# An antibody Fv against an EthD domain-containing protein from Apiospora

The starting design is an antibody Fv that sits across a helix and neighbouring loops of its target, an EthD domain-containing protein from Apiospora. The heavy chain supplies most of the interface.

Target sequence: MPAVAFAAYPKGAQMNLEYYQTKHVPWVFGLWQPYAKAYRLLQGGADSPYEVIIEIDLDHADDLAKANAQLTPEQAQAMQDDLANYSQKPPVFWVTDVVKTGSNSSTA

Starting design: VH: EVQLVQSGAEVKKPGESLKISCKGSGYTFPFFWDAWVRQMPGKGLEWMGMIFTLFGFIRYSPSFQGQVTISADKSITTAYLQWSSLKASDTAMYYCARPPRVDKQKRSYWGQGTLVTVSS VL: DIVMTQTPLSSPVTLGQPASISCRSSQSVLDEDETGALSWLQQRPGQPPRLLIYKAENRASGVPDRFSGSGAGTDFTLKISRVEAEDVGVYYCMQVLQFPFTFGGGTKVEIK

This is the structural model for those sequences.
């Protein structure tokens, strides 16, 4: 069953979005191959409880655990430590199953 | 300054459960990683495993996989080591540790240890 | 698993004299930066371990400069230039290159 992993950074995180999208995300996405399939980086509006959300597409809900299991100790440390370079607050993390997808395609 | 304070000594019987804790203080953020180290009486150090709290994933030494559970509560910067059924061979000193960071503090942080005695 | 072998098991030394402790790994513990992913710990009697050396040769905060680490690949050395009474204890090497992390068997330093 396909899955999506989320990292959501609360309001007040004061994200360095340039660093996050050009340095942190490409690096982590690369480390998580072949398990991380795609991502969407979302910026919250004024009423959103989150400043930034990233969605990471997975083939299975346990694939993120597998992706992390392949990291060296230095890579795991560096990934966790990099938070200080782009955010004042930690994200909330979770994984969901994708039970249905819909789209509005004009042609087949 | 980061400090690690472990829960107090435990005297238990075989078959009982136990959860010991390691509370950190002095962090600006509620994230950390924590390693657990066993020292059997008169013996050397054994790495049991660790938890990376930002992502909530865990690595165990093969010798301890399935024997203990490592967990954490980020909201109070506390890591846990848990047994569902203690054995006499679990009698040991248990340390928590957090490694040196590459940044400004070039030192490890170790708890004072928790002595677990499992009566035969 | 990477096996760490320490020698000697016991190192009785005279106060003020040097001590040298060897640690050998079953395979290279160099990281991608060609830095040894090796730590040295000190455990004084009745105390928790403390970090002395990280990345083979870097002293941790508050560690006196009489402690030094050296080595490459599979062979590492901890030296104490002039042993003091407070240096009594057991010293461990530990590789942190890959999971599971592994310790050497320990070397007891004592005053003769």
């Amino acid at each position: 069953m396909p899955a999506v992993a989320f990292a959501a950074y609360p309001k007040g995180a004061q994200m360095n979005l340039e660093y996050y999208q050009t340095k942190h995300v490409p690096w982590v996405f690369g480390l998580w191959q072949p398990y991380a399939k795609a991502y969407r980086l979302l910026q919250g509006g004024a009423d959103s409880p989150y400043e930034v959300i990233i969605e990471i597409d997975l083939d299975h809900a346990d694939d993120l655990a597998k992706a992390n299991a392949q990291l060296t100790p230095e890579q795991a440390q560096a990934m966790q430590d990099d938070l200080a370079n782009y955010s004042q607050k930690p994200p909330v993390f979770w994984v969901t199953d994708v039970v249905k997808t819909g789209s509005n395609s004009s042609t087949a | 300054e980061v400090q690690l304070v472990q829960s107090g000594a435990e005297v238990k019987k075989p078959g009982e459960s136990l959860k010991i804790s390691c509370k950190g203080s002095g962090y600006t953020f509620p994230f950390f990683w924590d390693a657990w180290v066993r020292q059997m009486p008169g013996k050397g150090l054994e790495w049991m495993g660790m938890i990376f709290t930002l992502f909530g994933f865990i690595r165990y030494s093969p010798s301890f996989q399935g024997q203990v559970t490592i967990s954490a509560d980020k909201s109070i910067t506390t890591a846990y080591l848990q047994w569902s059924s203690l054995k006499a061979s679990d009698t040991a000193m248990y340390y928590c540790a957090r490694p040196p960071r590459v940044d400004k503090q070039k030192r490890s942080y170790w708890g004072q240890g928790t002595l677990v005695t499992v009566s035969s | 698993d990477i096996v760490m072998t320490q020698t000697p098991l016991s190192s009785p030394v005279t106060l003020g004299q040097p001590a040298s402790i060897s640690c050998r790994s079953s395979q290279s513990v160099l990281d991608e930066d060609e830095t040894g992913a090796l730590s040295w710990l000190q455990q004084r009697p009745g105390q928790p371990p403390r970090l002395l050396i990280y990345k083979a040769e870097n002293r941790a905060s508050g560690v006196p400069d009489r402690f030094s680490g050296s080595g490459a690949g599979t062979d590492f050395t901890l030296k104490i230039s002039r042993v003091e009474a407070e240096d009594v204890g057991v010293y461990y090497c530990m590789q942190v290159l890959q999971f599971p992390f592994t310790f050497g068997g320990g070397t007891k330093v004592e005053i003769k």

All structures and shifts in binding described here are computed predictions, unconfirmed by measurement. Binder residues carry H: or L: for the heavy or light chain and are numbered sequentially along each; target residues have no prefix.

At the centre, Gln80 hydrogen-bonds to the backbone of H:Phe32, H:Thr53 and H:Leu54. Nearby, H:Phe55 lies against Met79 and Phe93, while L:Phe99 and L:Phe101 meet Pro73 at the start of the helix. Each trial alters the best design so far, called the parent, and changes carry forward only where stated.

## The light-chain edge and the flanks of the helix

Trial 1 makes L:Leu97→Val, where leucine only grazes Thr72 and Pro73. Predicted affinity is about level with the parent, which stays. Valine grazes the same residues, suggesting that little depends on this difference in size.

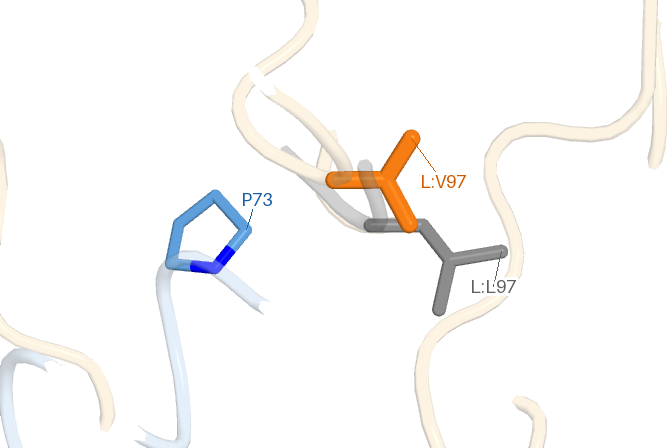
L:Leu97→Val beside Pro73, with the old side chain gray, the new one orange and the target blue. The close-ups each come from a single predicted structure, whose polar contacts are dashed; the discussion ignores those that don't recur across predictions.

Trial 2 combines H:Thr28→Glu + H:Phe31→Val + H:Arg101→Leu. The threonine has no lasting contact, the phenylalanine rests on Gln80 and Leu83, and the arginine forms a salt bridge with Asp81. Following these changes, the target is predicted to be bound far better, and the variant becomes the parent. H:Val31 keeps the ring's partners, H:Glu28 stays free, and H:Leu101 lies against Pro73 and Gln77. Nonpolar packing may be worth more here than an exposed ion pair, but no change can be credited alone.

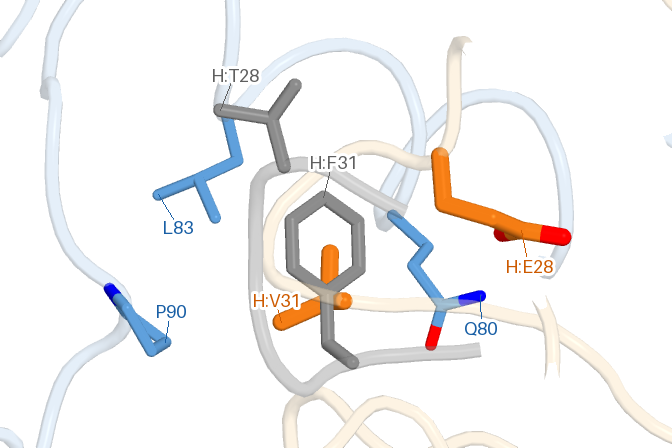
H:Phe31→Val and H:Thr28→Glu, with Gln80, Leu83 and Pro90.

Trial 3 makes H:Phe29→Lys + H:Phe57→Leu + L:Phe99→Tyr + L:Phe101→Trp. The heavy-chain rings touch Ala84 and Asn68 respectively, and the light-chain rings touch Pro73. The variant is computed to bind far less strongly than the parent. It has no reliable bound structure, so contacts cannot identify the cause.

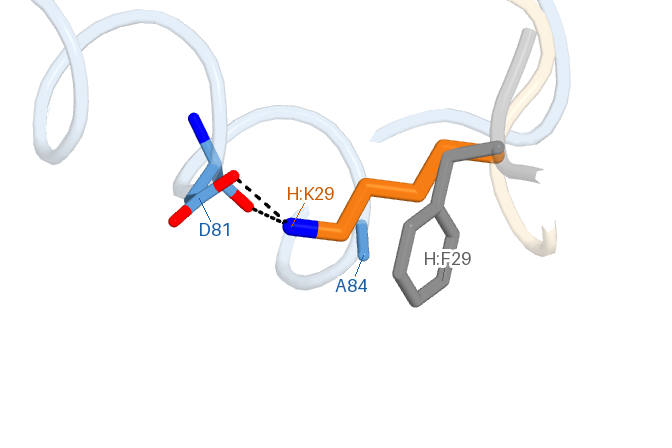
H:Phe29→Lys, with Asp81 and Ala84.

Trial 4 makes L:Val96→Thr + L:Leu97→Val + L:Phe99→Tyr around Pro73, which only the phenylalanine contacts firmly. The result is a predicted loss of affinity. The new residues touch Pro73 much as before, leaving the loss unexplained, though added hydroxyls might suit its nonpolar ring poorly.

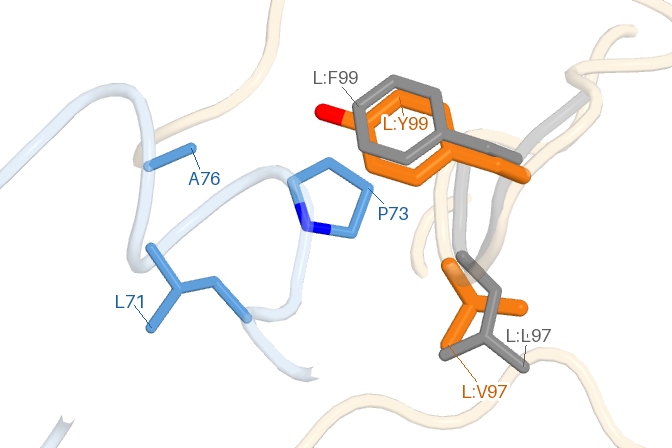
L:Phe99→Tyr and L:Leu97→Val, with Leu71, Pro73 and Ala76.

## The CDR-H2 loop and its surroundings

Trial 5 combines H:Gly56→Leu + H:Val102→Ser + L:Asp31→Asn + L:Glu32→Thr. The glycine has no steady partner, the valine's backbone bonds to Gln77, the aspartate sits near the like-charged Glu74, and the glutamate brushes Gln75. After these changes, the target is expected to be bound better, and this design becomes the parent.

H:Leu56 reaches Leu64 and Phe93 and bonds through its backbone to Asn68, while H:Ser102 hydrogen-bonds to Asp81. L:Asn31 skims Glu74, and L:Thr32 has no steady contact. Added packing, new hydrogen bonding and relief of charge repulsion may all contribute.

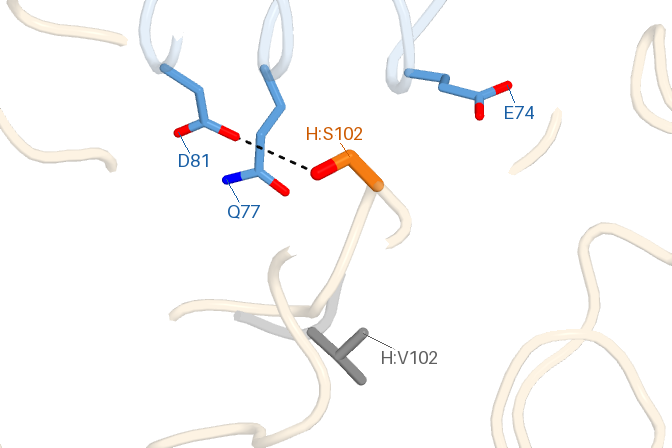
H:Val102→Ser, with Glu74, Gln77 and Asp81, the old binder laid onto the new pose.

Trial 6 makes H:Phe57→Tyr, at a ring lying against Asn68, Leu71 and Ala76. The variant is modelled as binding less strongly than the parent. Tyrosine keeps Asn68 and Ala76 but loses Leu71, and the bond from H:Ser102 to Asp81 disappears. Accommodating the hydroxyl probably shifts the ring.

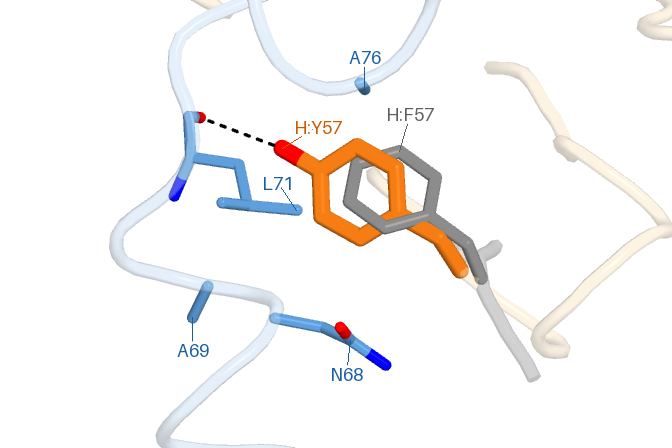
H:Phe57→Tyr, with Asn68, Leu71 and Ala76.

Trial 7 makes H:Leu54→Glu. The leucine nestles among Gln80, Leu83 and Pro91, its backbone bonded to Gln80. Predicted affinity falls sharply. Glutamate retains only packing against Gln80, H:Thr53 also loses its backbone bond, and H:Phe55 leaves Asn68 and Leu71. A charge in this largely nonpolar niche seems to unsettle the whole loop.

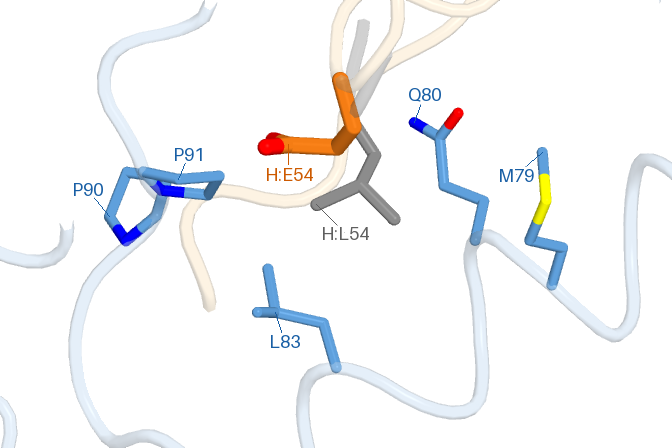
H:Leu54→Glu, with Gln80, Leu83 and Pro91.

Trial 8 makes H:Phe55→Ser, where the ring spans Asn68, Leu71, Ala76, Met79 and Phe93. Following the change, the target is predicted to be bound far worse. Serine scarcely reaches Asn68 and Phe93, and H:Ser102 loses its bond to Asp81. A small polar group presumably cannot replace the ring's broad hydrophobic cover.

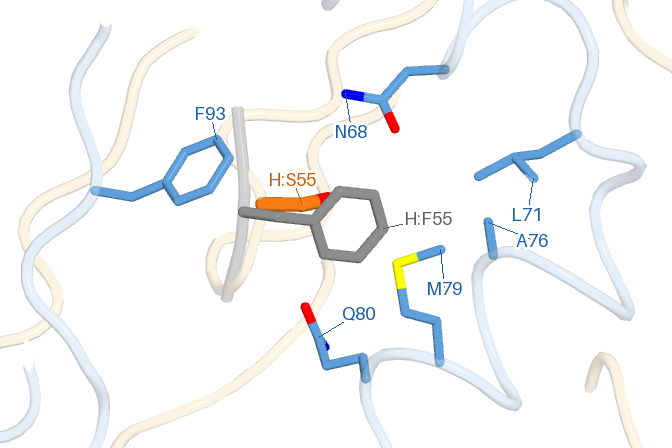
H:Phe55→Ser, with Asn68, Leu71, Met79 and Phe93.

Trial 9 combines H:Leu54→Asn + H:Gln105→Tyr + L:Phe99→Leu, replacing the leucine beside Gln80, Leu83 and Pro91, a glutamine against Gln77 and a ring against Pro73. The variant is computed to bind far less strongly, and its placement is uncertain. Polarity at H:54 is a plausible cause, given trial 7, but is not isolated.

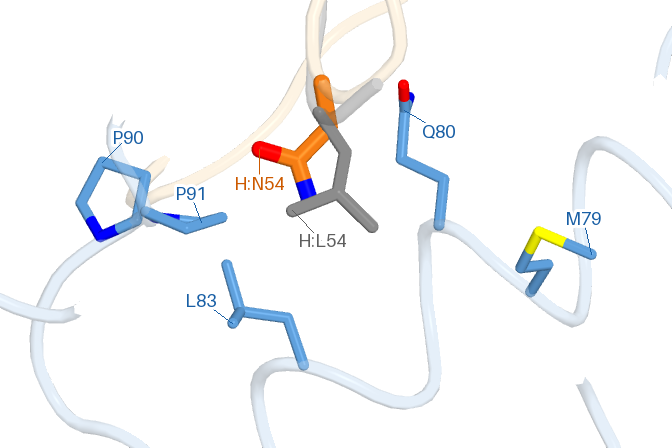
H:Leu54→Asn, with Gln80, Leu83 and Pro91.

Trial 10 makes H:Thr53→Ile + H:Phe55→Tyr + L:Phe99→Leu. The threonine's backbone bonds to Gln80, H:Phe55 covers the patch around Met79, and L:Phe99 meets Pro73. The predicted loss of affinity is large. No dependable complex emerges, so the loss cannot be traced to any contact.

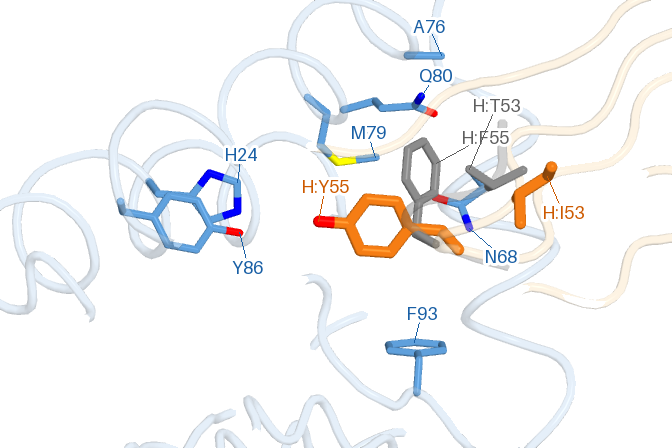
H:Phe55→Tyr and H:Thr53→Ile, with Met79, Gln80 and Phe93.

## Around Gln80

Trial 11 combines H:Val31→Thr + H:Phe52→Asn + H:Thr53→Ser + H:Leu56→Gln. The valine touches Gln80 and Leu83, the ring lies along Ala76, Gln77 and Gln80, the threonine bonds to Gln80, and the leucine meets Leu64, Asn68 and Phe93. With these changes, the target is expected to be bound less well. H:Asn52 hydrogen-bonds to Gln80, but H:Thr31 and H:Ser53 disengage, H:Gln56 makes only glancing contacts, and the backbone bonds to Gln80 vanish. The new bond apparently cannot repay these losses.

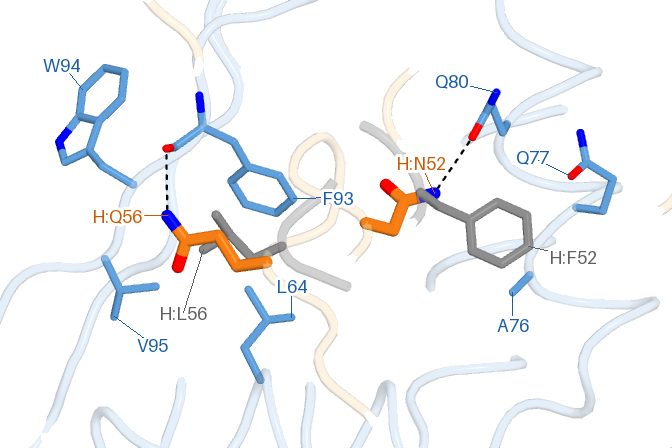
H:Leu56→Gln and H:Phe52→Asn, with Leu64, Ala76, Gln80 and Phe93.

Trial 12 makes H:Phe29→Leu + H:Phe52→Arg + L:Val96→Ile. H:Phe29 rests on Leu83, H:Phe52 lines the helix from Ala76 to Gln80, and the valine grazes Pro73. The variant is predicted to bind less strongly. H:Leu29 loses contact and L:Ile96 remains marginal. H:Arg52 touches Gln80 and bonds to the backbone of Ala76, yet the binder's backbone bonds to Gln80 vanish again. The ring at H:52 may help hold that arrangement in place.

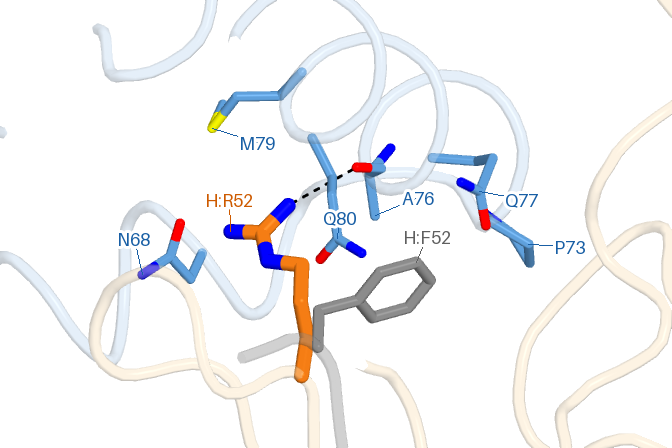
H:Phe52→Arg, with Ala76, Gln77 and Gln80.

Trial 13 makes H:Leu54→Tyr, in the niche formed by Gln80, Leu83 and Pro91. Predicted affinity drops. Tyrosine keeps leucine's contacts, adds Met79, and hydrogen-bonds to Tyr9, His24 and Tyr86, so the contacts do not explain the result. Fitting the larger ring or stripping water from its hydroxyl may cost more than the bonds return.

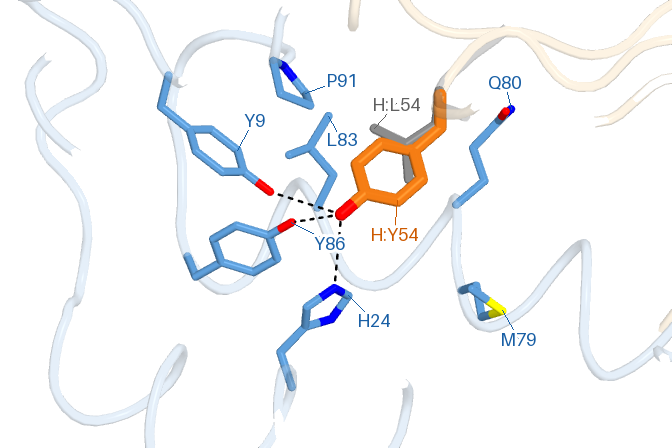
H:Leu54→Tyr, with Tyr9, His24, Gln80 and Tyr86.

Trial 14 combines H:Val31→Ile + H:Phe57→Lys + L:Leu97→Asn. The valine meets Gln80 and Leu83, the ring meets Asn68, Leu71 and Ala76, and the leucine skims Thr72 and Pro73. Afterwards, the target is predicted to be bound far worse, with no trustworthy structure to inspect. Losing the H:57 ring is a reasonable suspect after trial 6, though the other changes may contribute.

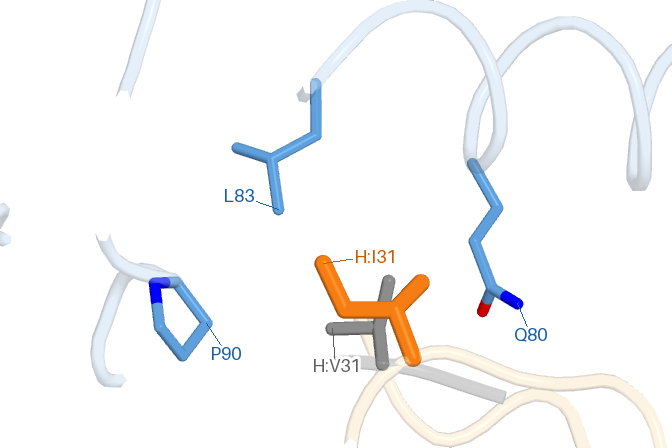
H:Val31→Ile, with Gln80, Leu83 and Pro90, the variant laid onto the earlier design's pose.

## CDR-H1 and the helix face

Trial 15 makes H:Pro30→Val + H:Phe32→Tyr + L:Phe99→Tyr. The proline rests on Pro90, the backbone of H:Phe32 bonds to Gln80, and L:Phe99 touches Pro73. The variant is computed to bind less strongly. L:Tyr99 keeps Pro73, but H:Val30 and H:Tyr32 make only faint contacts, and H:Phe29 leaves Leu83. Proline's rigidity may help shape this loop, although its role is not isolated.

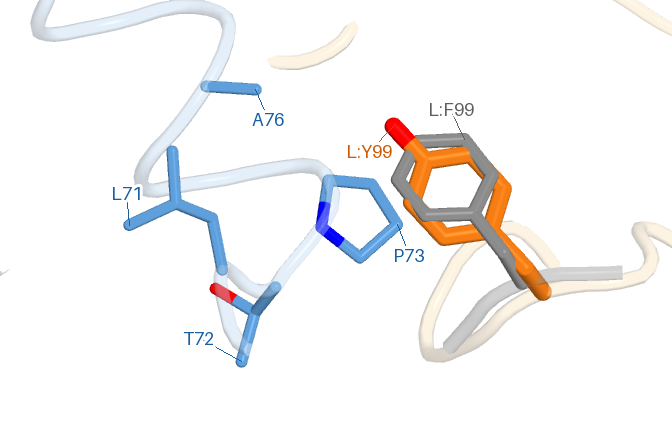
L:Phe99→Tyr, with Leu71, Thr72, Pro73 and Ala76.

Trial 16 makes H:Trp33→Ser, where the indole leans on Gln77. The result is a predicted gain in affinity, and the variant becomes the parent. Serine hydrogen-bonds to Gln77, while H:Leu56 loses its contact with Phe93. A small polar partner probably suits the glutamine's amide better than a bulky ring does.

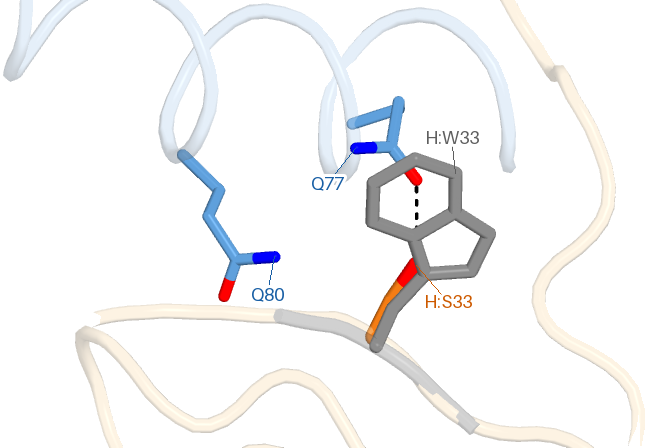
H:Trp33→Ser, with Gln77 and Gln80.

Trial 17 makes H:Phe52→Ile, replacing the ring along Ala76, Gln77 and Gln80. Following the change, the target is expected to be bound worse than by the parent. Isoleucine keeps Ala76 and Gln80 but misses Gln77, and a new bond from H:Ser33 to Gln80 does not compensate. The ring's breadth seems to matter as well as its hydrophobicity.

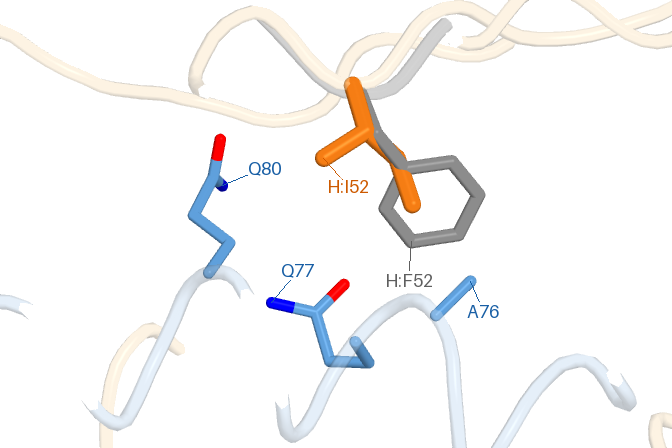
H:Phe52→Ile, with Ala76, Gln77 and Gln80.

Trial 18 combines H:Ser33→Phe + H:Phe52→Leu + H:Thr53→Leu. The serine bonds to Gln77, the ring spans Ala76, Gln77 and Gln80, and the threonine's backbone bonds to Gln80. The variant is predicted to bind far less strongly. H:Leu52 holds only Ala76, H:Phe33 and H:Leu53 merely brush Gln80, and H:Leu54 loses its backbone bond. Disruption at the centre likely outweighs a new salt bridge from H:Arg98 to Asp81.

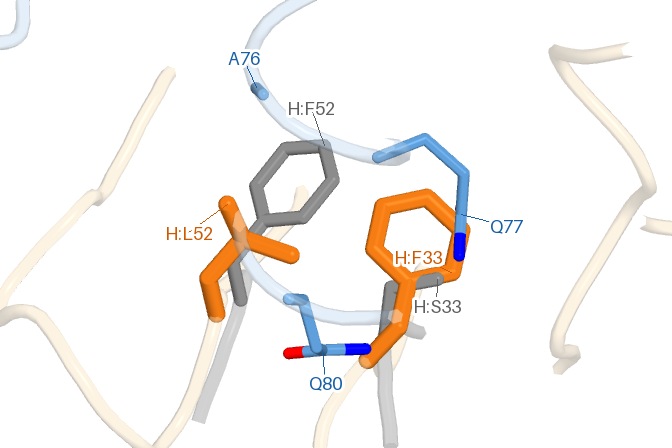
H:Phe52→Leu and H:Ser33→Phe, with Ala76, Gln77 and Gln80.

## The whole interface

The best design is that of trial 16, which also carries the changes of trials 2 and 5. Its interface is modelled with confidence, and it is predicted to bind far better than the starting design.

Final design: VH: EVQLVQSGAEVKKPGESLKISCKGSGYEFPVFSDAWVRQMPGKGLEWMGMIFTLFLFIRYSPSFQGQVTISADKSITTAYLQWSSLKASDTAMYYCARPPLSDKQKRSYWGQGTLVTVSS VL: DIVMTQTPLSSPVTLGQPASISCRSSQSVLNTDETGALSWLQQRPGQPPRLLIYKAENRASGVPDRFSGSGAGTDFTLKISRVEAEDVGVYYCMQVLQFPFTFGGGTKVEIK

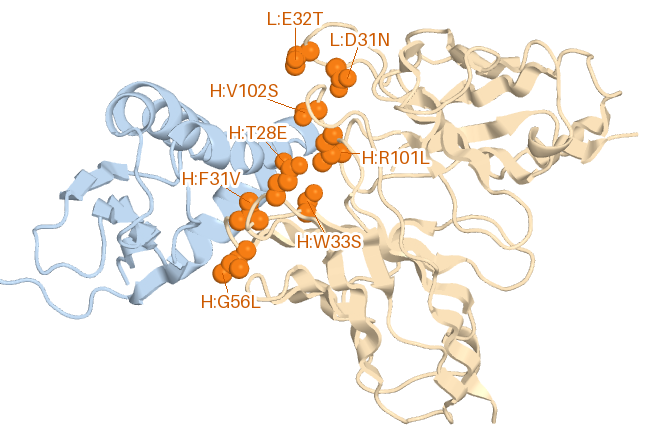
The final complex, with the target pale blue, the binder pale orange and side chains that differ from the start as orange spheres.

The predictions favor a binder that holds Gln80 through the backbone of H:32, H:53 and H:54 and surrounds it with well-fitted nonpolar side chains. Single changes support phenylalanine at H:52 along the helix, leucine at H:54 beside Leu83 and Pro91, and phenylalanines at H:55 and H:57 near Asn68 and Ala76. At H:33, they favor a small hydrogen-bonding partner for Gln77.

Evidence from combined changes is less direct. It points to valine at H:31, leucine at H:56 and H:101, serine at H:102 facing Asp81, neutral residues near Glu74, and retention of the light-chain phenylalanines on Pro73.

The predictions disfavor charge at H:54, a small polar residue at H:55, tyrosine at H:54 or H:57, and new hydrogen bonds or salt bridges gained at the expense of the backbone's hold on Gln80.